# An antibody Fv against a Pseudomonas RelE/ParE family toxin

A helical arginine stands out at this site, a long, positively charged side chain among leucines and isoleucines. The site spans helical surface and an N-terminal strand of the target, a type II toxin-antitoxin system RelE/ParE family toxin from Pseudomonas. The binder is a 234-residue antibody Fv.

Target sequence: MRTIALTEKARSDLLSIHEYYVANAGPKVAAGIILHLLEKLDPLTIFSSMGRPALRPGVRELVFVRYPFLALYRINDQEIQVIRIRHQRNA

Starting design: VH: EVQLVESGGGLVQPGGSLRLSCAASGFTISNHTIHWVRQAPGKGLEWVASILPFIGATSYADSVKGRFTISADTSKNTAYLQMNSLRAEDTAVYYCARDGDSDTFVINRPALHYWGQGTLVTVSS VL: DIQMTQSPSSLSASVGDRVTITCRASQSVSNNNLAWYQQKPGKAPKLLIYSASTLQSGVPSRFSGSRSGTDFTLTISSLQPEDFATYYCQQHYNLITYTFGQGTKVELK

Predicted structure:
């Protein structure tokens, strides 16, 4: 079963999203949102192609339902590499 | 080379407070969940609290909610457990533990790969 | 929250026996987020198996893990003298919320 690993850029994206929600909804709500986004990546271990093809070859995007973000990811032999987590309007 | 060293245990009266420290070396705590797990004398393991330091996300067992606070100081590479309103049933060895065996942030394989040696907290009159 | 019920709470066995310990989750889960630990008196727990069936580095191959529905199983194929210990399962509901089973003590018969 593949691991789900975040690149440094994807971690930085999450930190930026977290900082936005700290300012707008407080730290407890912000942490909850980030954990929710991370939990919604878990199905990729079984359904790695459930996202849709992105513009860059070999990259897919998973659109989150509850919050206006998407994850850009690629599938390697042993891992699902999350490259970015971006706002849908900036994708 | 990954090490976790607990400190701050001791004897305290019921209703008192105590702060435990978990000093980490050989890795940077910001990318890992850090956990406190306790074991009362002759009893099983009980998960107490955890923190993911880079976003400050925390979780607590129902038995300690409202009384215990987990925190981290990433500049000191140290996690803390502030224990207030202590009760006799909080008497236990408290272990600090880290998830994962990798420096990369991996979200789907959480298990406690590294443990400290524990620090004893005794709550007694 | 998910509760983990281990069975049996204790067992007696001889060196060479096949030993099976089961943890049951209180509700159906779609993932393999379960780990097994060994603990000897006076020592911190030691990770044996994570992700339900992945053997931790340095752990003997006589240890194995498996899953069937909400039942997770630790098997020791041929018990050795150093395997007399207490075993715990651990599951997490999300990245930061964990639960341990109550433990199974494996004793010399």
């Amino acid at each position: 079963m593949r691991t789900i690993a975040l690149t440094e850029k994807a971690r930085s994206d999450l930190l930026s999203i977290h900082e936005y929600y700290v300012a707008n909804a407080g730290p407890k709500v912000a942490a909850g949102i980030i954990l929710h986004l991370l939990e919604k990546l878990d199905p990729l271990t079984i359904f790695s192609s459930m996202g849709r093809p992105a513009l860059r070859p070999g990259v897919r995007e998973l659109v989150f339902v509850r919050y206006p973000f998407l994850a850009l990811y690629r599938i390697n032999d042993q891992e699902i590499q999350v490259i970015r987590i971006r706002h849908q309007r900036n994708a | 080379e990954v090490q976790l060293v607990e400190s701050g245990g001791g004897l305290v009266q019921p209703g008192g407070s105590l702060r435990l420290s978990c000093a980490a070396s050989g890795f940077t705590i910001s990318n890992h969940t850090i956990h406190w797990v306790r074991q009362a004398p002759g009893k099983g393991l009980e998960w107490v609290a955890s923190i993911l330091p880079f976003i400050g996300a925390t979780s607590y067992a129902d038995s300690v909610k409202g009384r215990f606070t987990i925190s981290a100081d990433t500049s000191k590479n140290t996690a803390y457990l502030q224990m207030n309103s202590l009760r006799a049933e909080d008497t236990a060895v408290y272990y600090c533990a880290r998830d994962g065996d990798s420096d990369t942030f991996v979200i789907n394989r959480p298990a406690l790969h590294y443990w400290g040696q524990g620090t004893l907290v005794t709550v007694s009159s | 929250d998910i509760q983990m019920t281990q069975s049996p709470s204790s067992l007696s066995a001889s060196v060479g026996d096949r030993v099976t310990i089961t943890c049951r989750a209180s509700q159906s889960v779609s993932n393999n987020n379960l780990a097994w630990y060994q603990q000897k008196p006076g020592k911190a727990p030691k990770l044996l198996i994570y992700s339900a069936s992945t053997l931790q580095s340095g752990v003997p191959s006589r240890f194995s893990g498996s899953r069937s529905g909400t039942d997770f199983t630790l098997t020791i194929s041929s018990l050795q003298p150093e395997d007399f210990a207490t075993y715990y399962c651990q599951q997490h509901y999300n990245l930061i919320t964990y639960t341990f089973g109550q433990g199974t003590k494996v004793e010399l018969k």

All structures and binding effects here are computed, not measured, and may be mistaken. Numbering is sequential along each chain and follows no antibody scheme. Each mutant is made from and compared with the template, the best design up to that point.

At the start, heavy-chain CDR-H3 pairs its backbone with the target's strand at Ile4 and Leu6. CDR-H1 meets the target's Arg11, CDR-H2 lies along its helices around His18, and light-chain CDR-L3 reaches its Leu35, Leu38 and Glu39.

## The rim and the helical face

Light-chain p.Val29Ile leaves predicted affinity about level. Neither side chain at this CDR-L1 position keeps in touch with the target, so the extra carbon has nothing there to cover. Light-chain Leu95 loses contact with the target's Leu35, at no evident cost. The template stays.

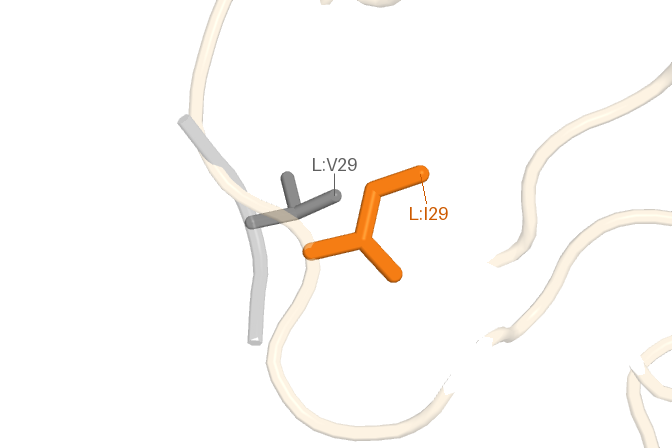
Light-chain p.Val29Ile, with no target residue near enough to draw; close-ups show the old side chain in gray, the new one in orange and target residues in blue. Here and below, any dashes link polar atoms that lie close in one sampled model; the discussion ignores those that don't recur across predictions.

Heavy-chain p.Arg109Gln ranks about the same and is not kept. Glutamine rests against the target's Thr3 just as arginine does, which suggests that this CDR-H3 contact needs no positive charge.

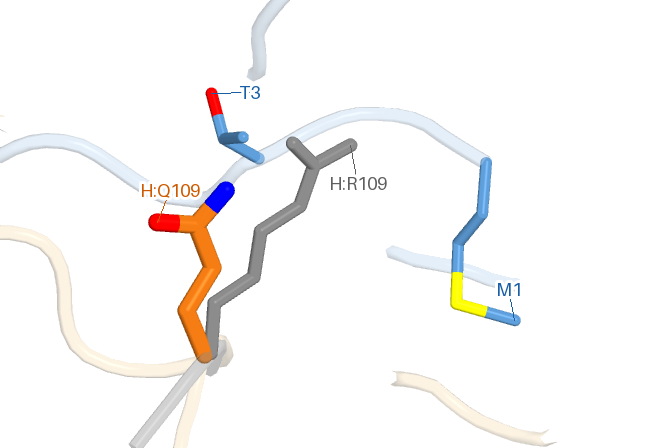
Heavy-chain p.Arg109Gln with target Met1 and Thr3.

With heavy-chain p.Phe54Thr and light-chain p.Ile96Arg together, predicted affinity falls sharply. In the template, Phe54 covers the target's Leu14 and Ile96 its Leu35; the mutant cannot be placed reliably on the target. A small polar group and a charged one are plausibly poor partners for leucines, but their effects cannot be separated.

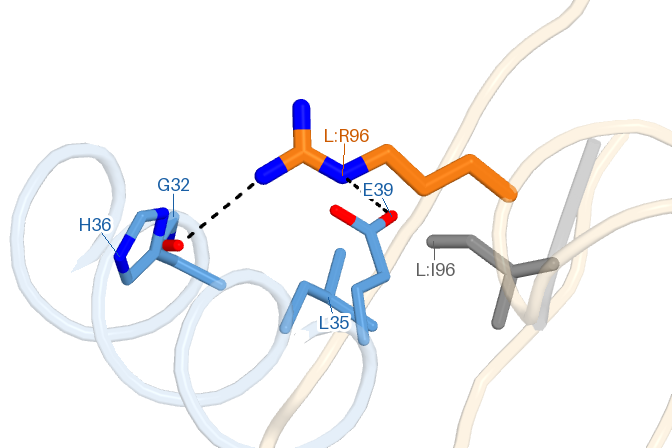
Light-chain p.Ile96Arg with target Gly32, Leu35, His36 and Glu39.

## CDR-H3 and the loops beside it

Heavy-chain p.Phe105Ala/p.Val106Ile/p.Arg109Tyr ranks far lower. Phe105 normally lies against the target's Leu6 and Leu38 and makes a backbone hydrogen bond with Leu6, whereas alanine holds no lasting contact. Position 106 moves from the target's Thr3 to Leu6, and position 109 from Thr3 to Ile4 and Leu38. The unedited heavy-chain Ile107 loses target Ile4 and Leu41. Together, the edits appear to pull the loop out of register with the strand.

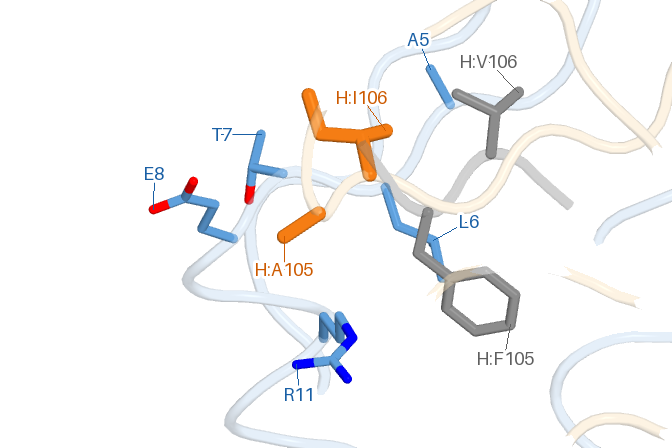
Heavy-chain p.Phe105Ala/p.Val106Ile, with the old binder laid onto the new pose, beside target Ala5, Leu6, Thr7, Glu8 and Arg11.

Predicted binding is essentially unchanged by heavy-chain p.Ile55Phe/p.Arg109Leu/p.Pro110Arg. Phe55 keeps isoleucine's contacts with the target's His18 and Ile34, including the backbone hydrogen bond to His18, and adds Leu14. Leu109 trades the target's Thr3 for Met1, while position 110 has no stable partner before or after. The wider coverage brings no net gain, and the set is dropped.

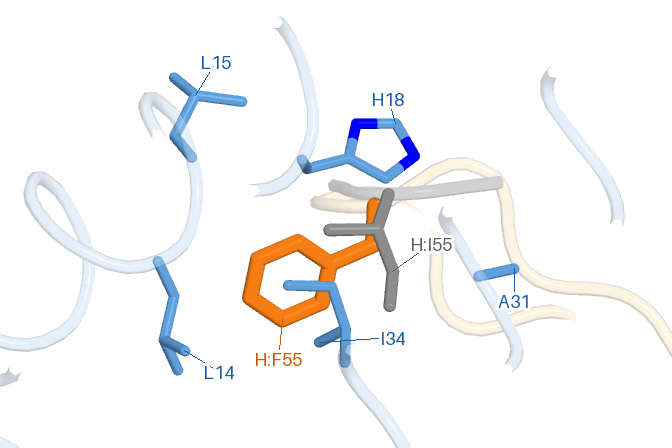
Heavy-chain p.Ile55Phe with target Leu14, Leu15, His18, Ala31 and Ile34.

Light-chain p.Ile96Asp is predicted to diminish binding greatly. Isoleucine sits against the target's Leu35, and with aspartate no dependable arrangement of the complex emerges. This single edit suggests that the position needs a nonpolar side chain able to reach the leucine; a short carboxylate is costly to bury there.

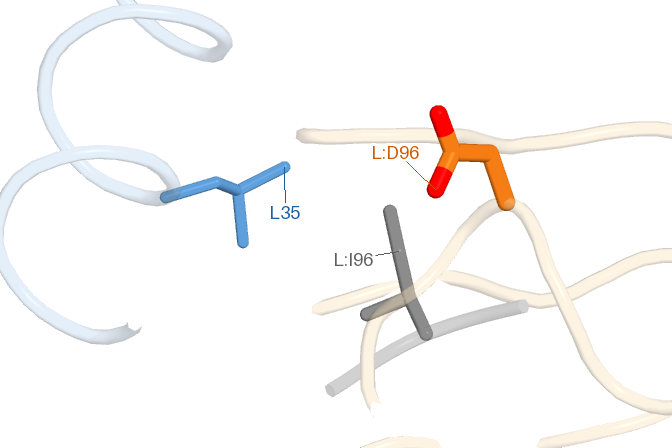
Light-chain p.Ile96Asp, laid onto the earlier design's pose, with target Leu35.

Heavy-chain p.Pro110Arg on its own ranks higher and becomes the template. Neither proline nor arginine holds a contact with the target, so the contacts do not explain the gain. Removing proline may let CDR-H3 settle differently. The earlier triple mutant includes this edit, and its other changes may offset the benefit.

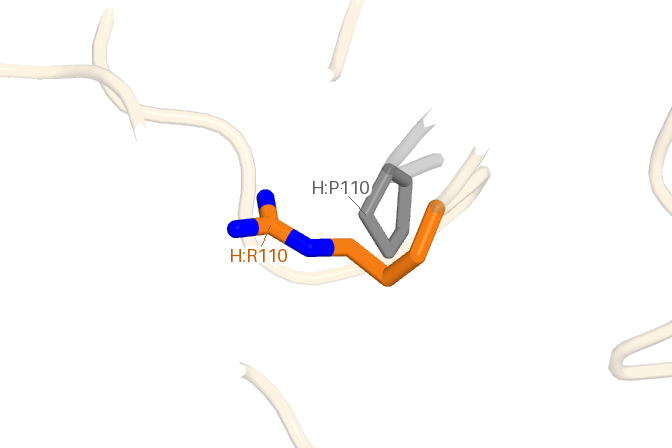
Heavy-chain p.Pro110Arg, with no target residue close enough to show.

On the new template, light-chain p.Ile96Asp again makes predicted affinity fall steeply. Aspartate gives up the target's Leu35 and finds no other partner. The losses spread to the heavy chain, where Asn31 no longer nestles against target Arg11, Ile55 leaves Leu35 and Val106 leaves Ala5. Light-chain Ile96 thus seems to help seat the whole Fv.

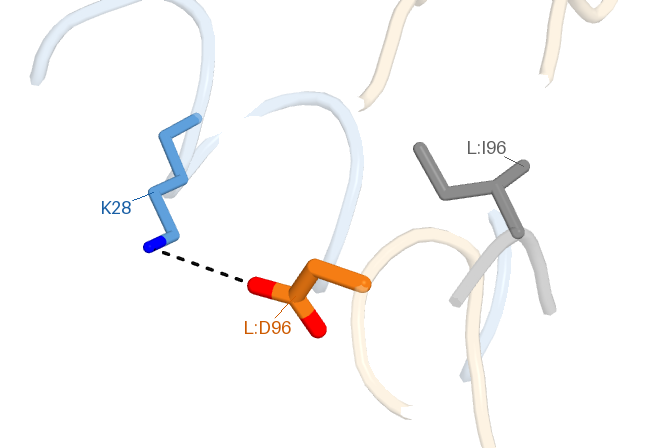
Light-chain p.Ile96Asp, with the old binder laid onto the new pose, near target Lys28.

Heavy-chain p.Phe105Met combined with light-chain p.Ile96Gly also ranks much lower. Methionine preserves the backbone bond and side-chain contact with the target's Leu6, but touches Arg11 in place of Leu38. Glycine has no side chain to offer the target's Leu35, and light-chain Leu95 slips off Leu38. Heavy-chain Ile107 gains target Leu6, which apparently cannot make up for the uncovered helix. Either edit could be responsible.

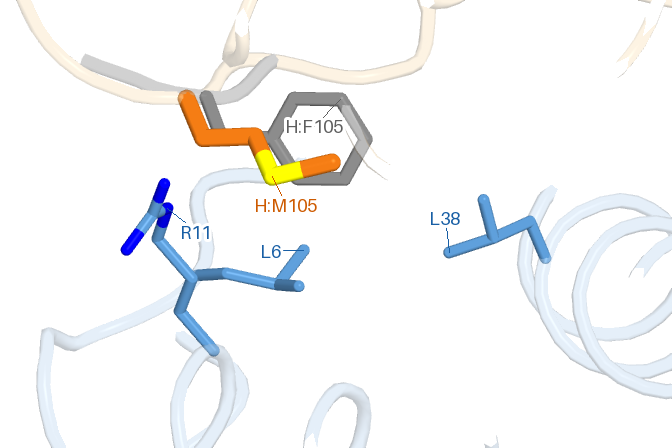
Heavy-chain p.Phe105Met with target Leu6, Arg11 and Leu38.

## Arg11 and the N-terminal strand

Predicted affinity falls with heavy-chain p.Ser30Asn/p.Phe54Tyr/p.Val106Glu. Ser30 hydrogen-bonds to the target's Arg11; asparagine does not, and neighbouring heavy-chain Asn31 stops lying against that arginine. Tyr54 adds hydrogen bonds to the backbone of target Arg11 and Leu15 but loses Leu14. Glu106 keeps the target's Thr3 and loses Ala5, while heavy-chain Arg109 gains a hydrogen bond to Thr3. The new polar bonds seem not to repay the lost fit.

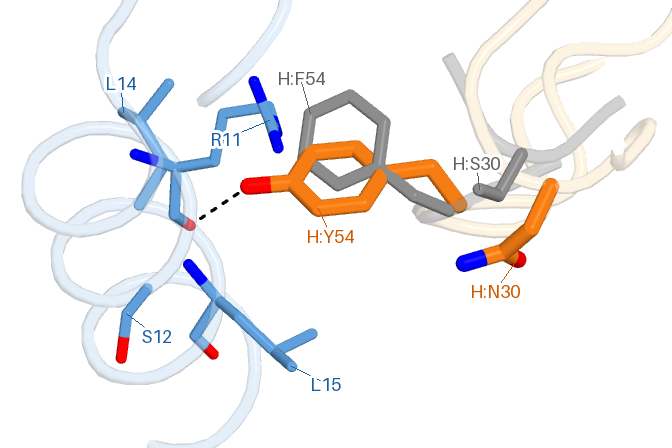
Heavy-chain p.Ser30Asn/p.Phe54Tyr with target Arg11, Ser12, Leu14 and Leu15.

Heavy-chain p.Val106Met/p.Asn108Tyr is predicted to diminish binding. The pose shifts: Met106 leaves the target's Thr3 and Ala5 and takes over the backbone bond to Leu6 from Phe105, while Ile107 loses its pairing with target Ile4. Tyr108 lies against the target's Leu38, abandoning asparagine's hydrogen bonds to the backbone of Arg2 and Ile4. A new salt bridge from heavy-chain Arg110 to target Asp42 does not rescue what looks like a slipped strand.

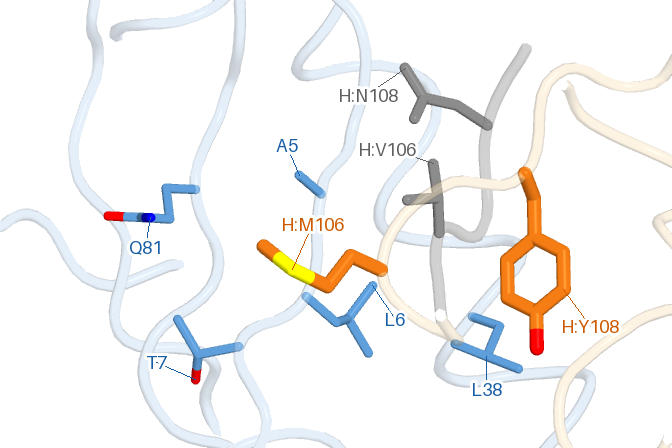
Heavy-chain p.Val106Met/p.Asn108Tyr, with the old binder laid onto the new pose, beside target Ala5, Leu6, Thr7, Leu38 and Gln81.

The heavy-chain mutant p.Asn31Ala/p.Asn108Asp ranks far lower. Ala31 only grazes the target's Arg11, to which asparagine hydrogen-bonds. Asp108 loses the backbone bonds to target Arg2 and Ile4 along with its other contacts, and heavy-chain Val106 comes off target Thr3. Aspartate has asparagine's shape but, like tyrosine, lacks the amide that can both donate and accept hydrogen bonds. That may matter here, though the two edits are not tested apart.

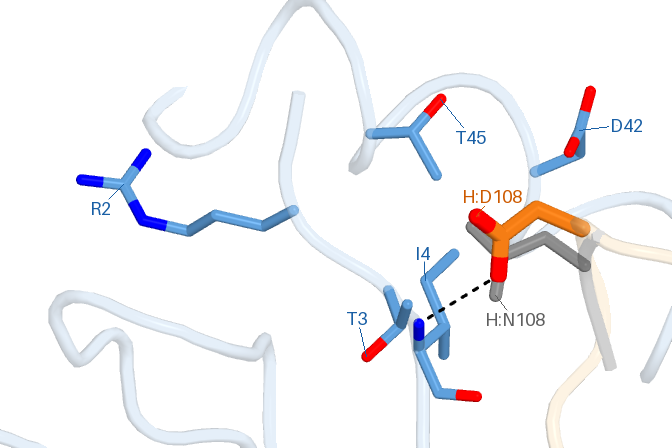
Heavy-chain p.Asn108Asp with target Arg2, Thr3, Ile4, Asp42 and Thr45.

## The helices and the surrounding positions

Heavy-chain p.Ile55Leu/p.Ala57Leu is predicted to boost binding, and both edits enter the template. Position 55 stays beside the target's His18 but gives up its backbone hydrogen bond and turns from Ile34 and Leu35 to Leu14 and Leu15. Leu57 keeps alanine's contact with target Leu35 and extends to His18 and Ala31. Light-chain Leu95 loses target Glu39. The pair probably covers this largely nonpolar face more fully.

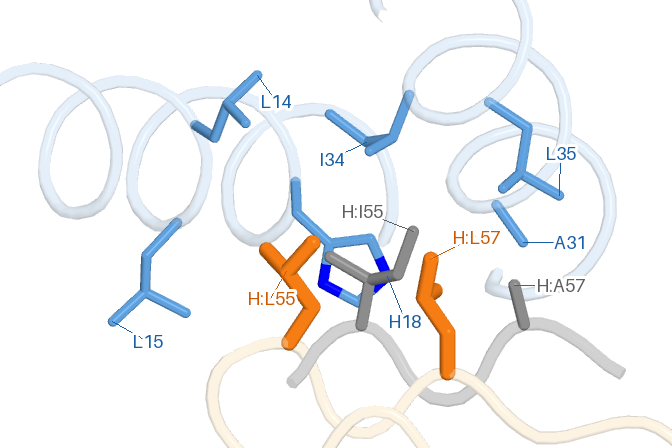
Heavy-chain p.Ile55Leu/p.Ala57Leu with target Leu14, Leu15, His18, Ala31, Ile34 and Leu35.

Heavy-chain p.Val106Leu ranks lower. Valine now touches the target's Ile4 and Ala5, whereas leucine touches Thr3 and Ala5, and heavy-chain Ile107 picks up target Leu6. These modest changes explain little. Valine's compact, beta-branched shape may suit the strand, since every replacement tried here is larger and belongs to a lower-ranked mutant.

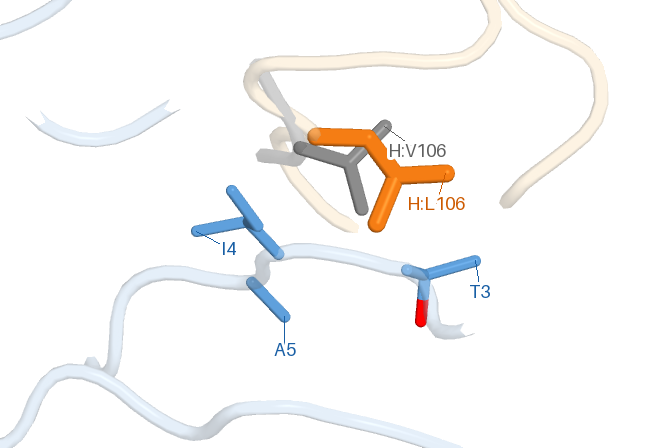
Heavy-chain p.Val106Leu with target Thr3, Ile4 and Ala5.

Light-chain p.Ala52Val makes no appreciable difference to predicted affinity. This CDR-L2 position stays clear of the target with either side chain, and the template keeps alanine.

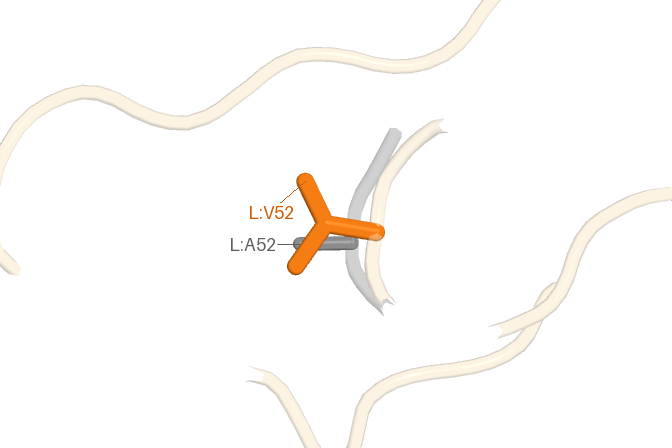
Light-chain p.Ala52Val, with no target residue within drawing distance.

For heavy-chain p.Phe105Tyr/p.Ile107Asn, predicted affinity falls a long way. In the template, Phe105 contacts the target's Leu6, Arg11 and Leu38, Ile107 contacts its Ile4, Leu38 and Leu41, and both pair with the strand backbone. The mutant's position on the target is uncertain. Both edits add polar groups to a mostly hydrophobic patch, a likely shared cause.

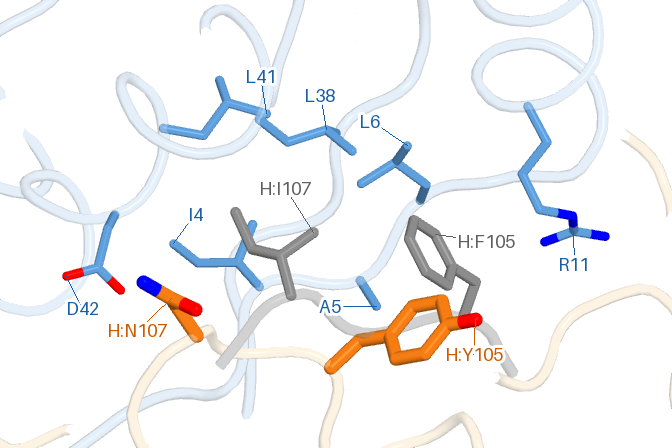
Heavy-chain p.Phe105Tyr/p.Ile107Asn, laid onto the earlier design's pose, with target Ile4, Ala5, Leu6, Arg11, Leu38, Leu41 and Asp42.

Light-chain p.Leu95Phe/p.Ile96Val ranks lower. Phe95 adds the target's Leu35 to the existing Leu38 contact, but the shorter Val96 no longer reaches Leu35, and heavy-chain Leu57 loses target His18. A larger neighbour apparently cannot stand in for isoleucine, although the ring could itself be disruptive.

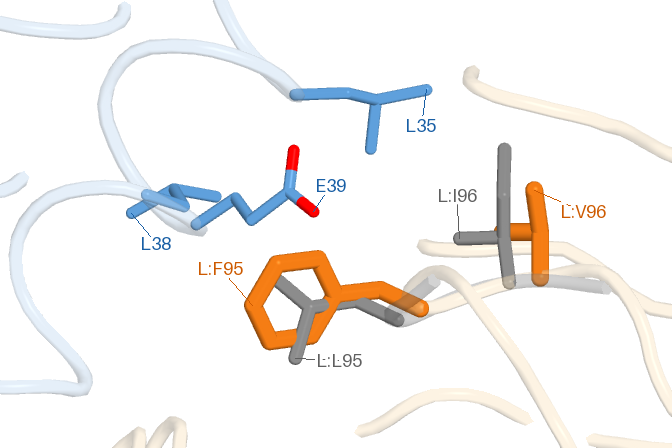
Light-chain p.Leu95Phe/p.Ile96Val with target Leu35, Leu38 and Glu39.

Predicted affinity rises with heavy-chain p.Ile34Met and light-chain p.His92Ala/p.Asn94Ser, and all three are carried forward. None of the new side chains holds a target contact, and of the old ones only Asn94 brushes target Leu35. Elsewhere, heavy-chain Arg110 gains a salt bridge with target Asp42. Heavy-chain Phe105 and light-chain Leu95 leave target Leu38, and heavy-chain Asn108 leaves target Thr45. The benefit is probably indirect, through loop positioning, and cannot be assigned to one edit.

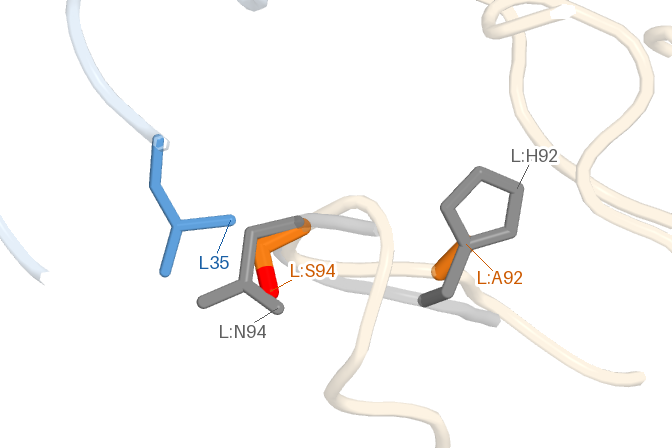
Light-chain p.His92Ala/p.Asn94Ser with target Leu35.

## The interface as a whole

That last mutant is the best design overall. It ranks far higher than the start, and its interface is predicted with confidence. It carries heavy-chain p.Ile34Met/p.Ile55Leu/p.Ala57Leu/p.Pro110Arg and light-chain p.His92Ala/p.Asn94Ser.

Final design: VH: EVQLVESGGGLVQPGGSLRLSCAASGFTISNHTMHWVRQAPGKGLEWVASILPFLGLTSYADSVKGRFTISADTSKNTAYLQMNSLRAEDTAVYYCARDGDSDTFVINRRALHYWGQGTLVTVSS VL: DIQMTQSPSSLSASVGDRVTITCRASQSVSNNNLAWYQQKPGKAPKLLIYSASTLQSGVPSRFSGSRSGTDFTLTISSLQPEDFATYYCQQAYSLITYTFGQGTKVELK

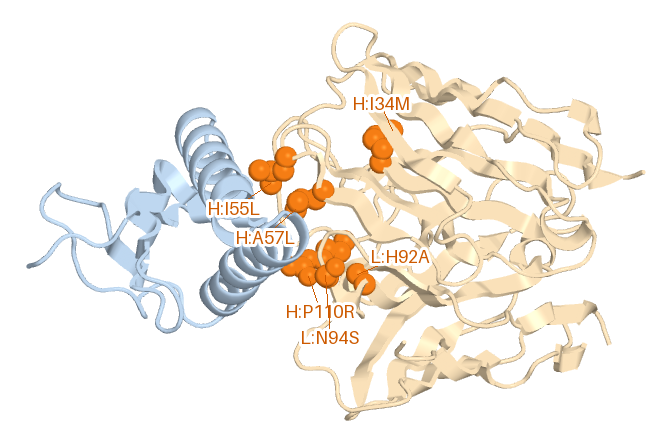
The whole final complex, with the target pale blue, the binder pale orange and side chains that differ from the start as orange spheres.

The predictions favor a CDR-H3 that stays in register with the target's strand, with heavy-chain Phe105 paired to Leu6 and Ile107 to Ile4. Both positions appear to want substantial nonpolar side chains, with Ile107 also covering target Leu38 and Leu41. Alongside them, the favored heavy-chain residues are a compact Val106, an Asn108 amide for the target's backbone, and Arg110, which ends up paired with target Asp42. Heavy-chain position 109 looks more tolerant.

On the helices, the models favor heavy-chain Asn31 and Phe54 at the target's Arg11, heavy-chain leucines at 55 and 57 around its His18, and light-chain Ile96 against its Leu35. They disfavor aspartate at light-chain 96 and leucine at heavy-chain 106. On the evidence of combined edits, they also argue against shortening light-chain 96, making heavy-chain 105 and 107 polar, or replacing heavy-chain Asn108.